The target is a DUF4180 domain-containing protein from Thermotogae.

Target sequence: MRIIDSETGKICVFDEIEAPFADAQSLLDGISDYVYEGCTNFVFNKEHFPEEFYNLKTGLAGEILQKMTNYRLRIAIVGDFSGIQSRSLNAFILESNRGSQNFFVSTEEEAIQKLSGQSIQR

Starting binder sequence: MSSFDVAARIAADKSLSFEERLNLVVYVLVYGDDDDDDALSDLQYFLWLFGKETGDFEGLLALAKAIEKAVRKGNKALAMELVKEYQ

Co-folded model of the target and the binder:
């Protein structure tokens, strides 16, 4: 795990976790020490979230991302999203990347760029 | 044109109020020809999108869960009543 300083705040980059985040509480538990240290931006790998997260009908993505938004925490997820067949998941990813709260990107460098304030937020 | 495409056009229609868009989007998805799994996946997306628009993610995610339960029990009319109660 690495901490990167940026104009939008500290970015915590997670390389390894004990298990994929099964719910919002397990995510919050996993990041709580780093939130205490002042991190407001988090980089995860696609595999840090279970397959249920990428199946929108389960509600897991909405639950987790709502909690992050409520705590004013942002995430970027790094992985290969080019092969997704679900129309709603593709739309969700596209719309998320157009905003400034949560990002789905192909590289860690892009994740850091998005979280470092390449957002069009005023 | 799929139920997703119809719902997307409704959700983006600036001539409709939020209440009209929410009601019609849920109707099209719940009463559409797609199987329940696809309809519920689409529902999660559009209610998240409405949560982003309104700021009421918690309320709309709770609505999505309640609609899922109604649809899984085969009670599509209850799903539409839940939409009215939200509003």
């Amino acid at each position: 795990m690495r901490i990167i300083d940026s104009e939008t705040g500290k970015i915590c980059v997670f390389d390894e976790i004990e298990a994929p985040f099964a719910d919002a509480q397990s995510l919050l538990d996993g990041i709580s020490d780093y939130v205490y240290e002042g991190c407001t931006n988090f980089v995860f790998n696609k595999e840090h979230f279970p397959e249920e997260f990428y199946n929108l009908k389960t509600g897991l993505a909405g639950e987790i991302l709502q909690k992050m938004t409520n705590y004013r925490l942002r995430i970027a997820i790094v992985g290969d999203f080019s092969g997704i067949q679900s129309r709603s998941l593709n739309a969700f990813i596209l719309e998320s990347n157009r905003g400034s709260q949560n990002f789905f990107v192909s590289t860690e460098e892009e994740a850091i760029q998005k979280l470092s304030g390449q957002s069009i937020q005023r | 044109m799929s139920s997703f495409d119809v719902a997307a056009r409704i959700a983006a229609d600036k001539s409709l109020s939020f209440e009209e868009r929410l009601n019609l989007v849920v109707y099209v998805l719940v009463y559409g020809d797609d199987d329940d799994d696809d309809a519920l996946s689409d529902l999660q997306y559009f209610l998240w999108l409405f949560g982003k628009e309104t700021g009421d993610f918690e309320g709309l995610l709770a609505l999505a869960k309640a609609i899922e339960k109604a649809v899984r029990k085969g009670n599509k009319a209850l799903a539409m009543e839940l939409v009215k109660e939200y509003q």

All structures and changes in binding described here are computed predictions, and none has been checked by measurement.

The first candidate mutates binder Asp37 to Asn in helix 3 and Glu68 to Lys in helix 4, and predicted binding is reduced. In the starting design, Asp37 rests against target Lys57, which Glu68 only grazes. The mutant has no reliably modelled pose. Removing two negative charges near a lysine may be the cost, but the two effects cannot be separated here. The starting design remains the current lead.

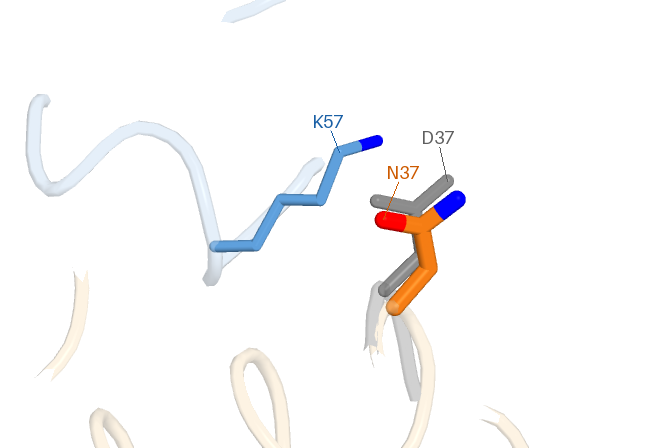
Asp37 to Asn beside target Lys57, laid onto the earlier design's pose, with the old side chain gray, the new one orange and target residues blue. These views use one predicted model apiece and draw its polar contacts as dashes; only those that persist from model to model count as bonds in the text.

Three mutations come together next: Leu24 to Arg in helix 2, Gln44 to Tyr in helix 3 and Leu61 to Phe in helix 4. The candidate comes out far ahead in the prediction. Tyr44 keeps the glutamine's contacts with target Leu56 and Lys57 and also reaches Gly59 in a target loop. Phe61 lies against that same glycine, whereas the leucine met target Gly62 and Gln66. Position 24 makes no lasting target contact with either side chain, and binder Phe4 gains one with target Ala91. Flat rings plausibly suit the exposed backbone of a glycine, though no single mutation can take the credit. All three are carried forward.

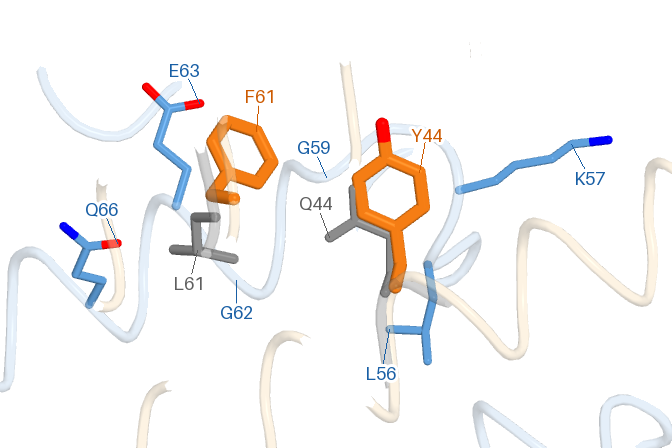
Gln44 to Tyr and Leu61 to Phe, with target Leu56, Lys57, Gly59, Gly62, Glu63 and Gln66.

Mutating Ser41 to Asp in helix 3 leaves predicted binding essentially unchanged. The serine hydrogen-bonds to target Ser88, while the aspartate lies against target Lys57 and bonds to its backbone. One polar contact appears to replace another of similar worth, and the current lead keeps Ser41.

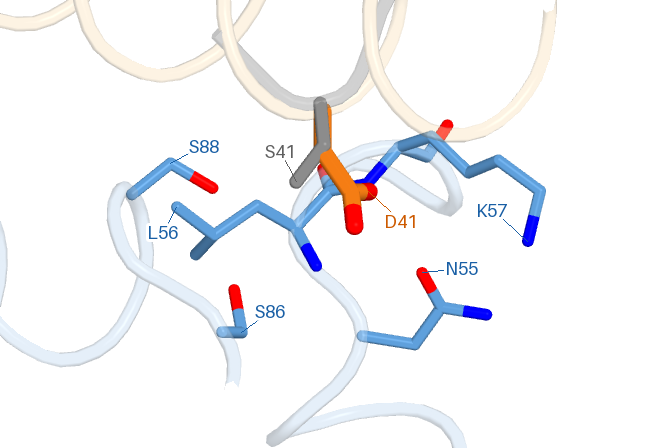
Ser41 to Asp, with target Asn55, Leu56, Lys57, Ser86 and Ser88.

With Glu58 to Asp in helix 4, the prediction is about level with the current lead. The glutamate has no consistent partner on the target, and the shorter aspartate forms a hydrogen bond to target Gln66. Such a bond may gain little because both groups can also bond to water. The mutation is not kept.

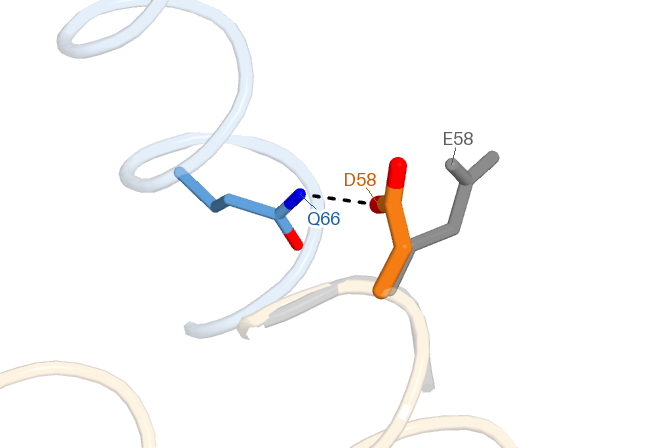
Glu58 to Asp, with target Gln66.

Changing Lys52 to Gly in helix 3 greatly reduces predicted binding. The lysine forms a salt bridge with target Glu95, and glycine offers no contact in its place. The lost charge pair is a likely cause, and the flexibility of glycine may also loosen the helix.

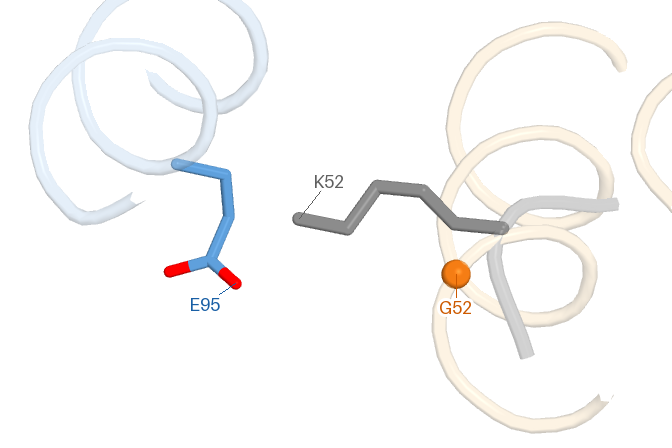
Lys52 to Gly, with target Glu95.

The candidate carrying Trp48 to Ser, one turn earlier in helix 3, falls far behind in the prediction. The tryptophan's broad ring lies against target Phe92 and Glu95, and with serine the binder cannot be placed with confidence. A small polar side chain presumably leaves that surface uncovered.

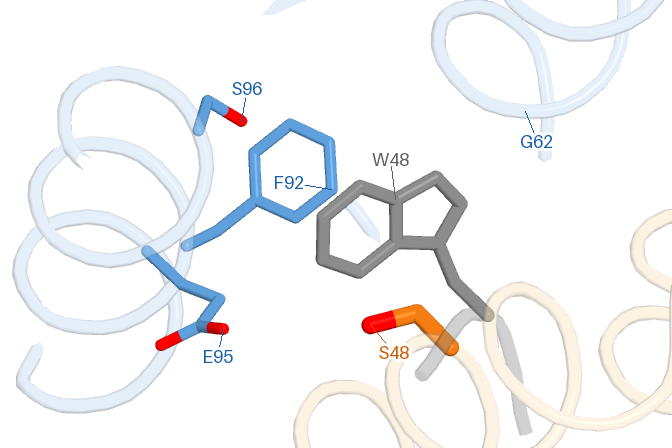
Trp48 to Ser, with target Gly62, Phe92, Glu95 and Ser96.

Phe4 to Asp in helix 1 is combined with Asp37 to Glu and Asp42 to Lys in helix 3. Predicted binding is sharply reduced. In the current lead, Phe4 covers target Arg87, Ser88 and Ala91, Asp42 forms a salt bridge with that arginine, and Asp37 only brushes target Lys57. The mutant's pose is uncertain. Losing the ring and placing a positive charge near the arginine could both hurt, but this candidate does not tell them apart.

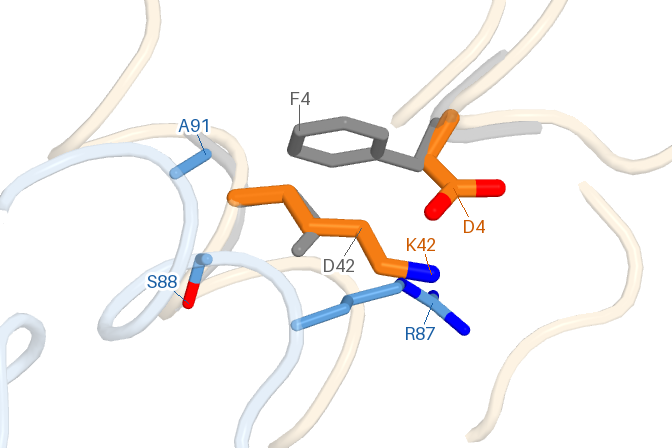
Phe4 to Asp and Asp42 to Lys, laid onto the earlier design's pose, with target Arg87, Ser88 and Ala91.

Pairing Leu49 to Lys in helix 3 with Phe61 to Ala in helix 4 puts the candidate behind in the prediction. Lys49 turns the leucine's packing against target Glu95 into a salt bridge, while Ala61 loses the ring's contact with target Gly59. The new charge pair seems not to repay the lost nonpolar packing, although either mutation could be responsible.

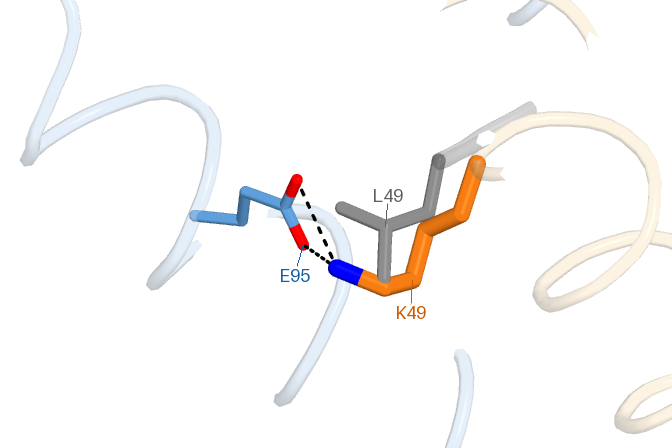
Leu49 to Lys, with target Glu95.

When Leu49 to Asn is joined by Phe57 to His in helix 4, predicted binding is much reduced. Leu49 sits against target Glu95 and Phe57 against target Gln66, and no dependable pose emerges for their replacements. Both target residues have polar tips on nonpolar stems, which may be better covered by hydrophobic side chains. Neither mutation is tested alone.

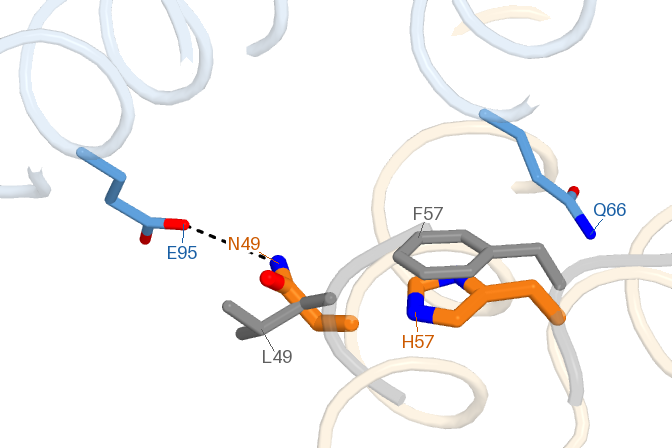
Phe57 to His and Leu49 to Asn, with target Gln66 and Glu95.

Phe4 to Ser, as a single mutation, comes out far behind in the prediction. Without the ring that spans target Arg87, Ser88 and Ala91, the binder has no well-defined placement. This suggests that helix 1 supplies an anchor that serine is too small or too polar to replace.

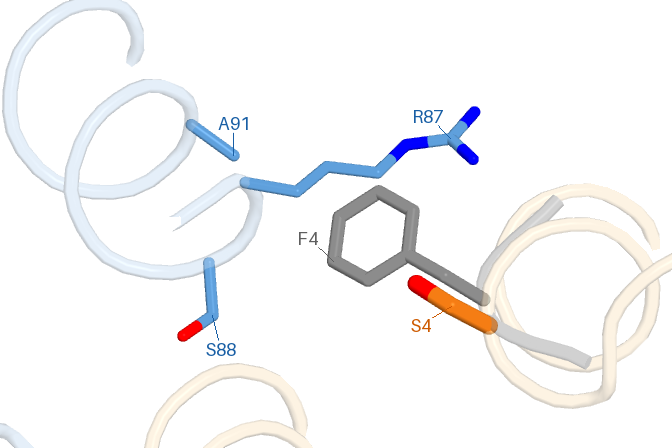
Phe4 to Ser, with target Arg87, Ser88 and Ala91.

The next candidate changes Tyr45 to Gln in helix 3, and predicted binding drops steeply. The tyrosine presses against target Ala91 and Phe92, whereas the glutamine variant yields no trustworthy complex. A flexible amide is probably a poor match for this nonpolar face of the target helix.

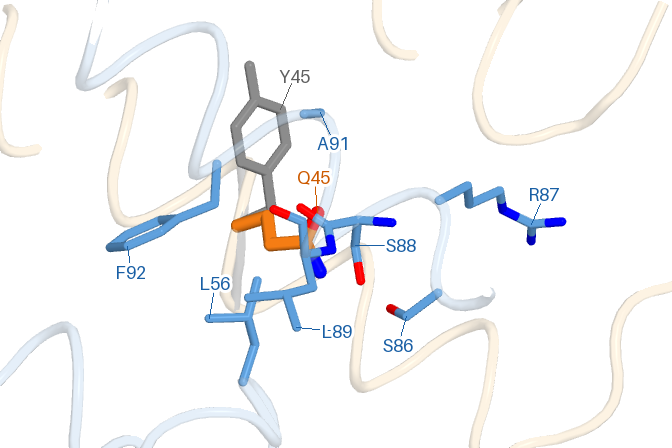
Tyr45 to Gln, laid onto the earlier design's pose, with target residues including Leu56, Ser88, Ala91 and Phe92.

Mutating Ser41 to Asn improves predicted binding. The serine's hydrogen bond to target Ser88 gives way to packing against target Lys57 and a bond to its backbone, and binder Leu40 now meets that lysine too. Aspartate at position 41 makes the same kinds of contact without a gain, so the backbone bond alone does not explain the result. The neutral amide or the added Leu40 contact may make the difference. Asn41 joins the current lead.

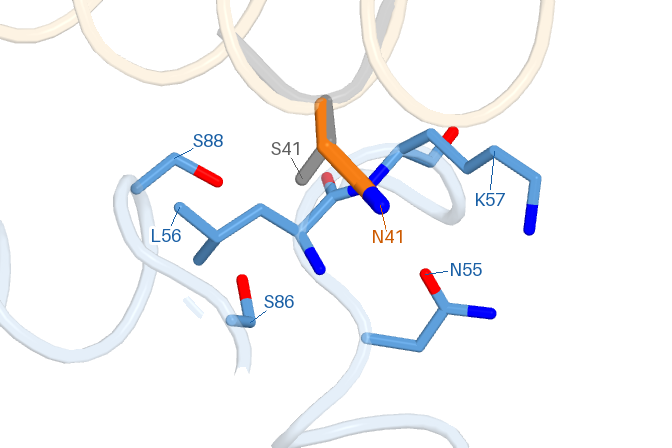
Ser41 to Asn, with target Asn55, Leu56, Lys57, Ser86 and Ser88.

With Tyr45 to Leu, the candidate trails the current lead by a wide margin in the prediction. The ring that contacts target Ala91 and Phe92 is gone, and the pose becomes uncertain. Since both leucine and glutamine fare poorly, the site seems to need the size or aromatic shape of tyrosine, beyond simple hydrophobicity.

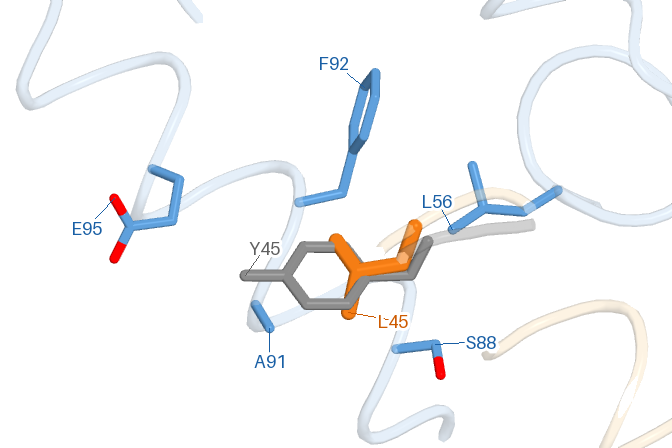
Tyr45 to Leu, with target Leu56, Ser88, Ala91, Phe92 and Glu95.

Phe4 to Asp is now tried by itself, and predicted binding is greatly reduced. An aspartate could in principle pair with target Arg87, but no reliable pose supports this, and the ring's packing over target Arg87, Ser88 and Ala91 is removed. This mutation may therefore have been enough to set back the earlier triple mutant that contained it.

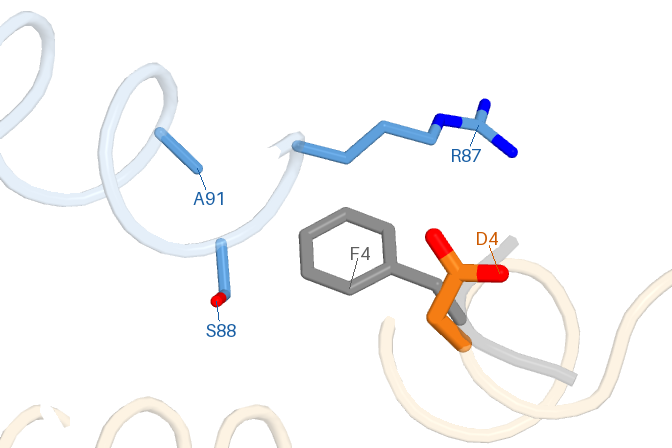
Phe4 to Asp, with target Arg87, Ser88 and Ala91.

On its own, Glu68 to Lys in helix 4 comes out ahead in the prediction. Where the glutamate hardly reaches target Lys57, the lysine hydrogen-bonds to its backbone, presumably by donating to the carbonyl oxygen, which a carboxylate cannot do. The first candidate's loss may thus stem from Asp37 to Asn, though the surrounding design has since changed. Lys68 is carried forward.

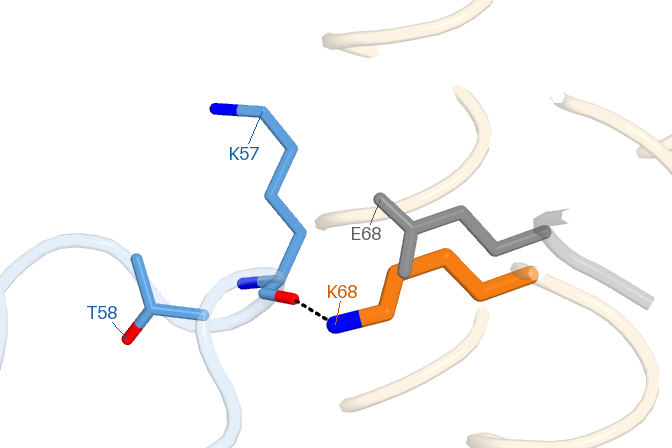
Glu68 to Lys, with target Lys57 and Thr58.

Predicted binding holds about steady for Thr54 to Ser in helix 3. Neither side chain engages the target consistently, so dropping a methyl group probably matters little to the interface. The current lead retains Thr54.

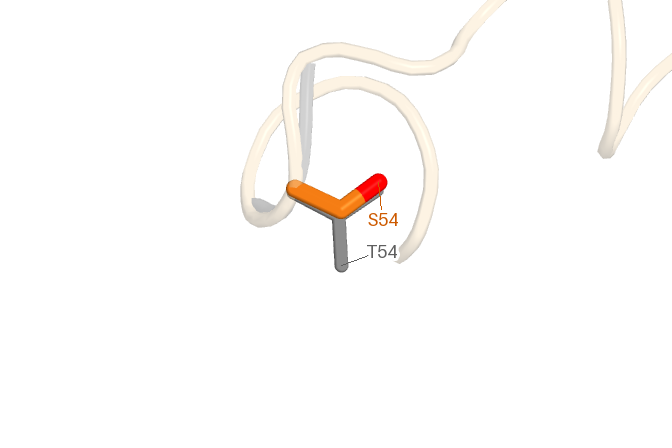
Thr54 to Ser, with no target residue close enough to be drawn.

Gly51 to Ala in helix 3 and Lys65 to Arg in helix 4 are made together, and predicted binding is improved. Arg65 forms a salt bridge with target Glu63, where the lysine had no regular partner. Position 51 has no persistent target contact before or after. Arginine's forked tip suits a carboxylate, and alanine may steady the helix, so either or both could contribute. Both enter the current lead.

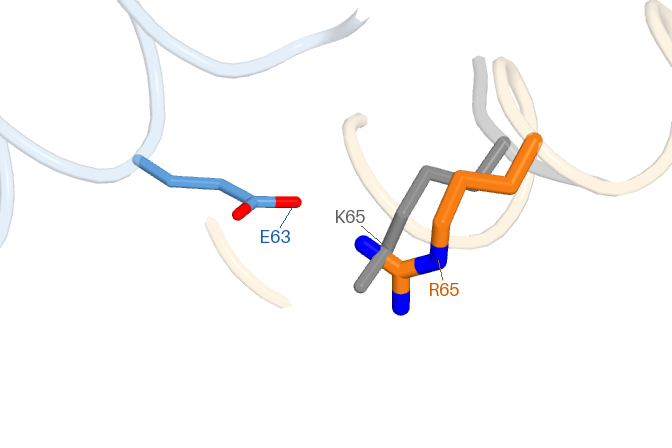
Lys65 to Arg, with target Glu63.

Changing Phe4 to Lys leaves the candidate far behind in the prediction. The ring over target Arg87, Ser88 and Ala91 is lost, and the modelled complex is unreliable. Repulsion from the arginine is possible, but neutral, negative and positive replacements all do badly, which points to the missing ring as the common cause.

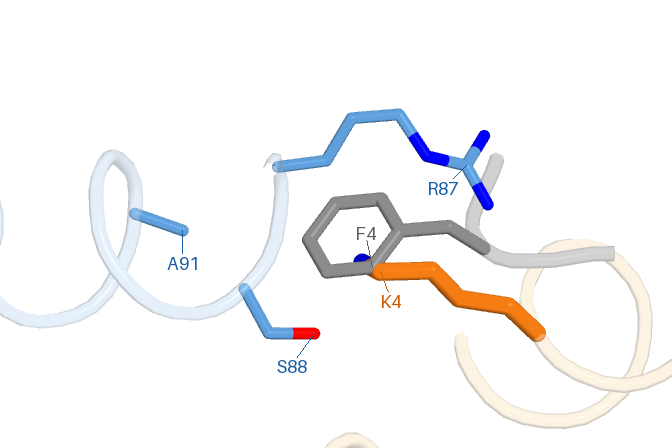
Phe4 to Lys, with target Arg87, Ser88 and Ala91.

The best design overall carries Leu24 to Arg, Ser41 to Asn, Gln44 to Tyr, Gly51 to Ala, Leu61 to Phe, Lys65 to Arg and Glu68 to Lys. It comes out far ahead of the starting design in the prediction, and its interface is modelled with confidence.

Final binder sequence: MSSFDVAARIAADKSLSFEERLNRVVYVLVYGDDDDDDALNDLYYFLWLFAKETGDFEGLFALARAIKKAVRKGNKALAMELVKEYQ

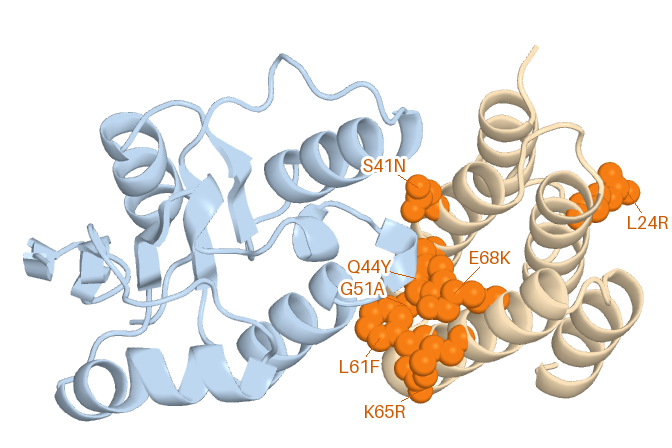
The whole final complex, with the target pale blue, the binder pale orange and the side chains that differ from the start as orange spheres.

Against this target, the predictions most clearly favor large aromatic side chains along the helical stretch from target Arg87 to Glu95. Binder Phe4 covers target Arg87, Ser88 and Ala91, Tyr45 meets target Ala91 and Phe92, and Trp48 meets target Phe92 and Glu95. Beside them, binder Lys52 supplies a positive charge for target Glu95. Single mutations support each of these four positions.

Around target Lys57, the predictions favor side chains that hydrogen-bond to its backbone, a neutral amide at binder position 41 and a lysine at 68, with binder Asp37 and Leu40 packed alongside. Evidence from combined mutations is less direct. It supports the rings of binder Tyr44, over target Leu56, Lys57 and Gly59, and of Phe61, which lies against target Gly62 and Gln66 in the final model. It also supports hydrophobic residues at binder positions 49 and 57, and Arg65 facing target Glu63.

The changes to avoid are small, polar or charged substitutes for the aromatic anchors, leucine in place of binder Tyr45, and glycine in place of binder Lys52. A new hydrogen bond or salt bridge does not always improve predicted binding, and the designs that the predictions favor add such contacts while keeping the aromatic packing intact.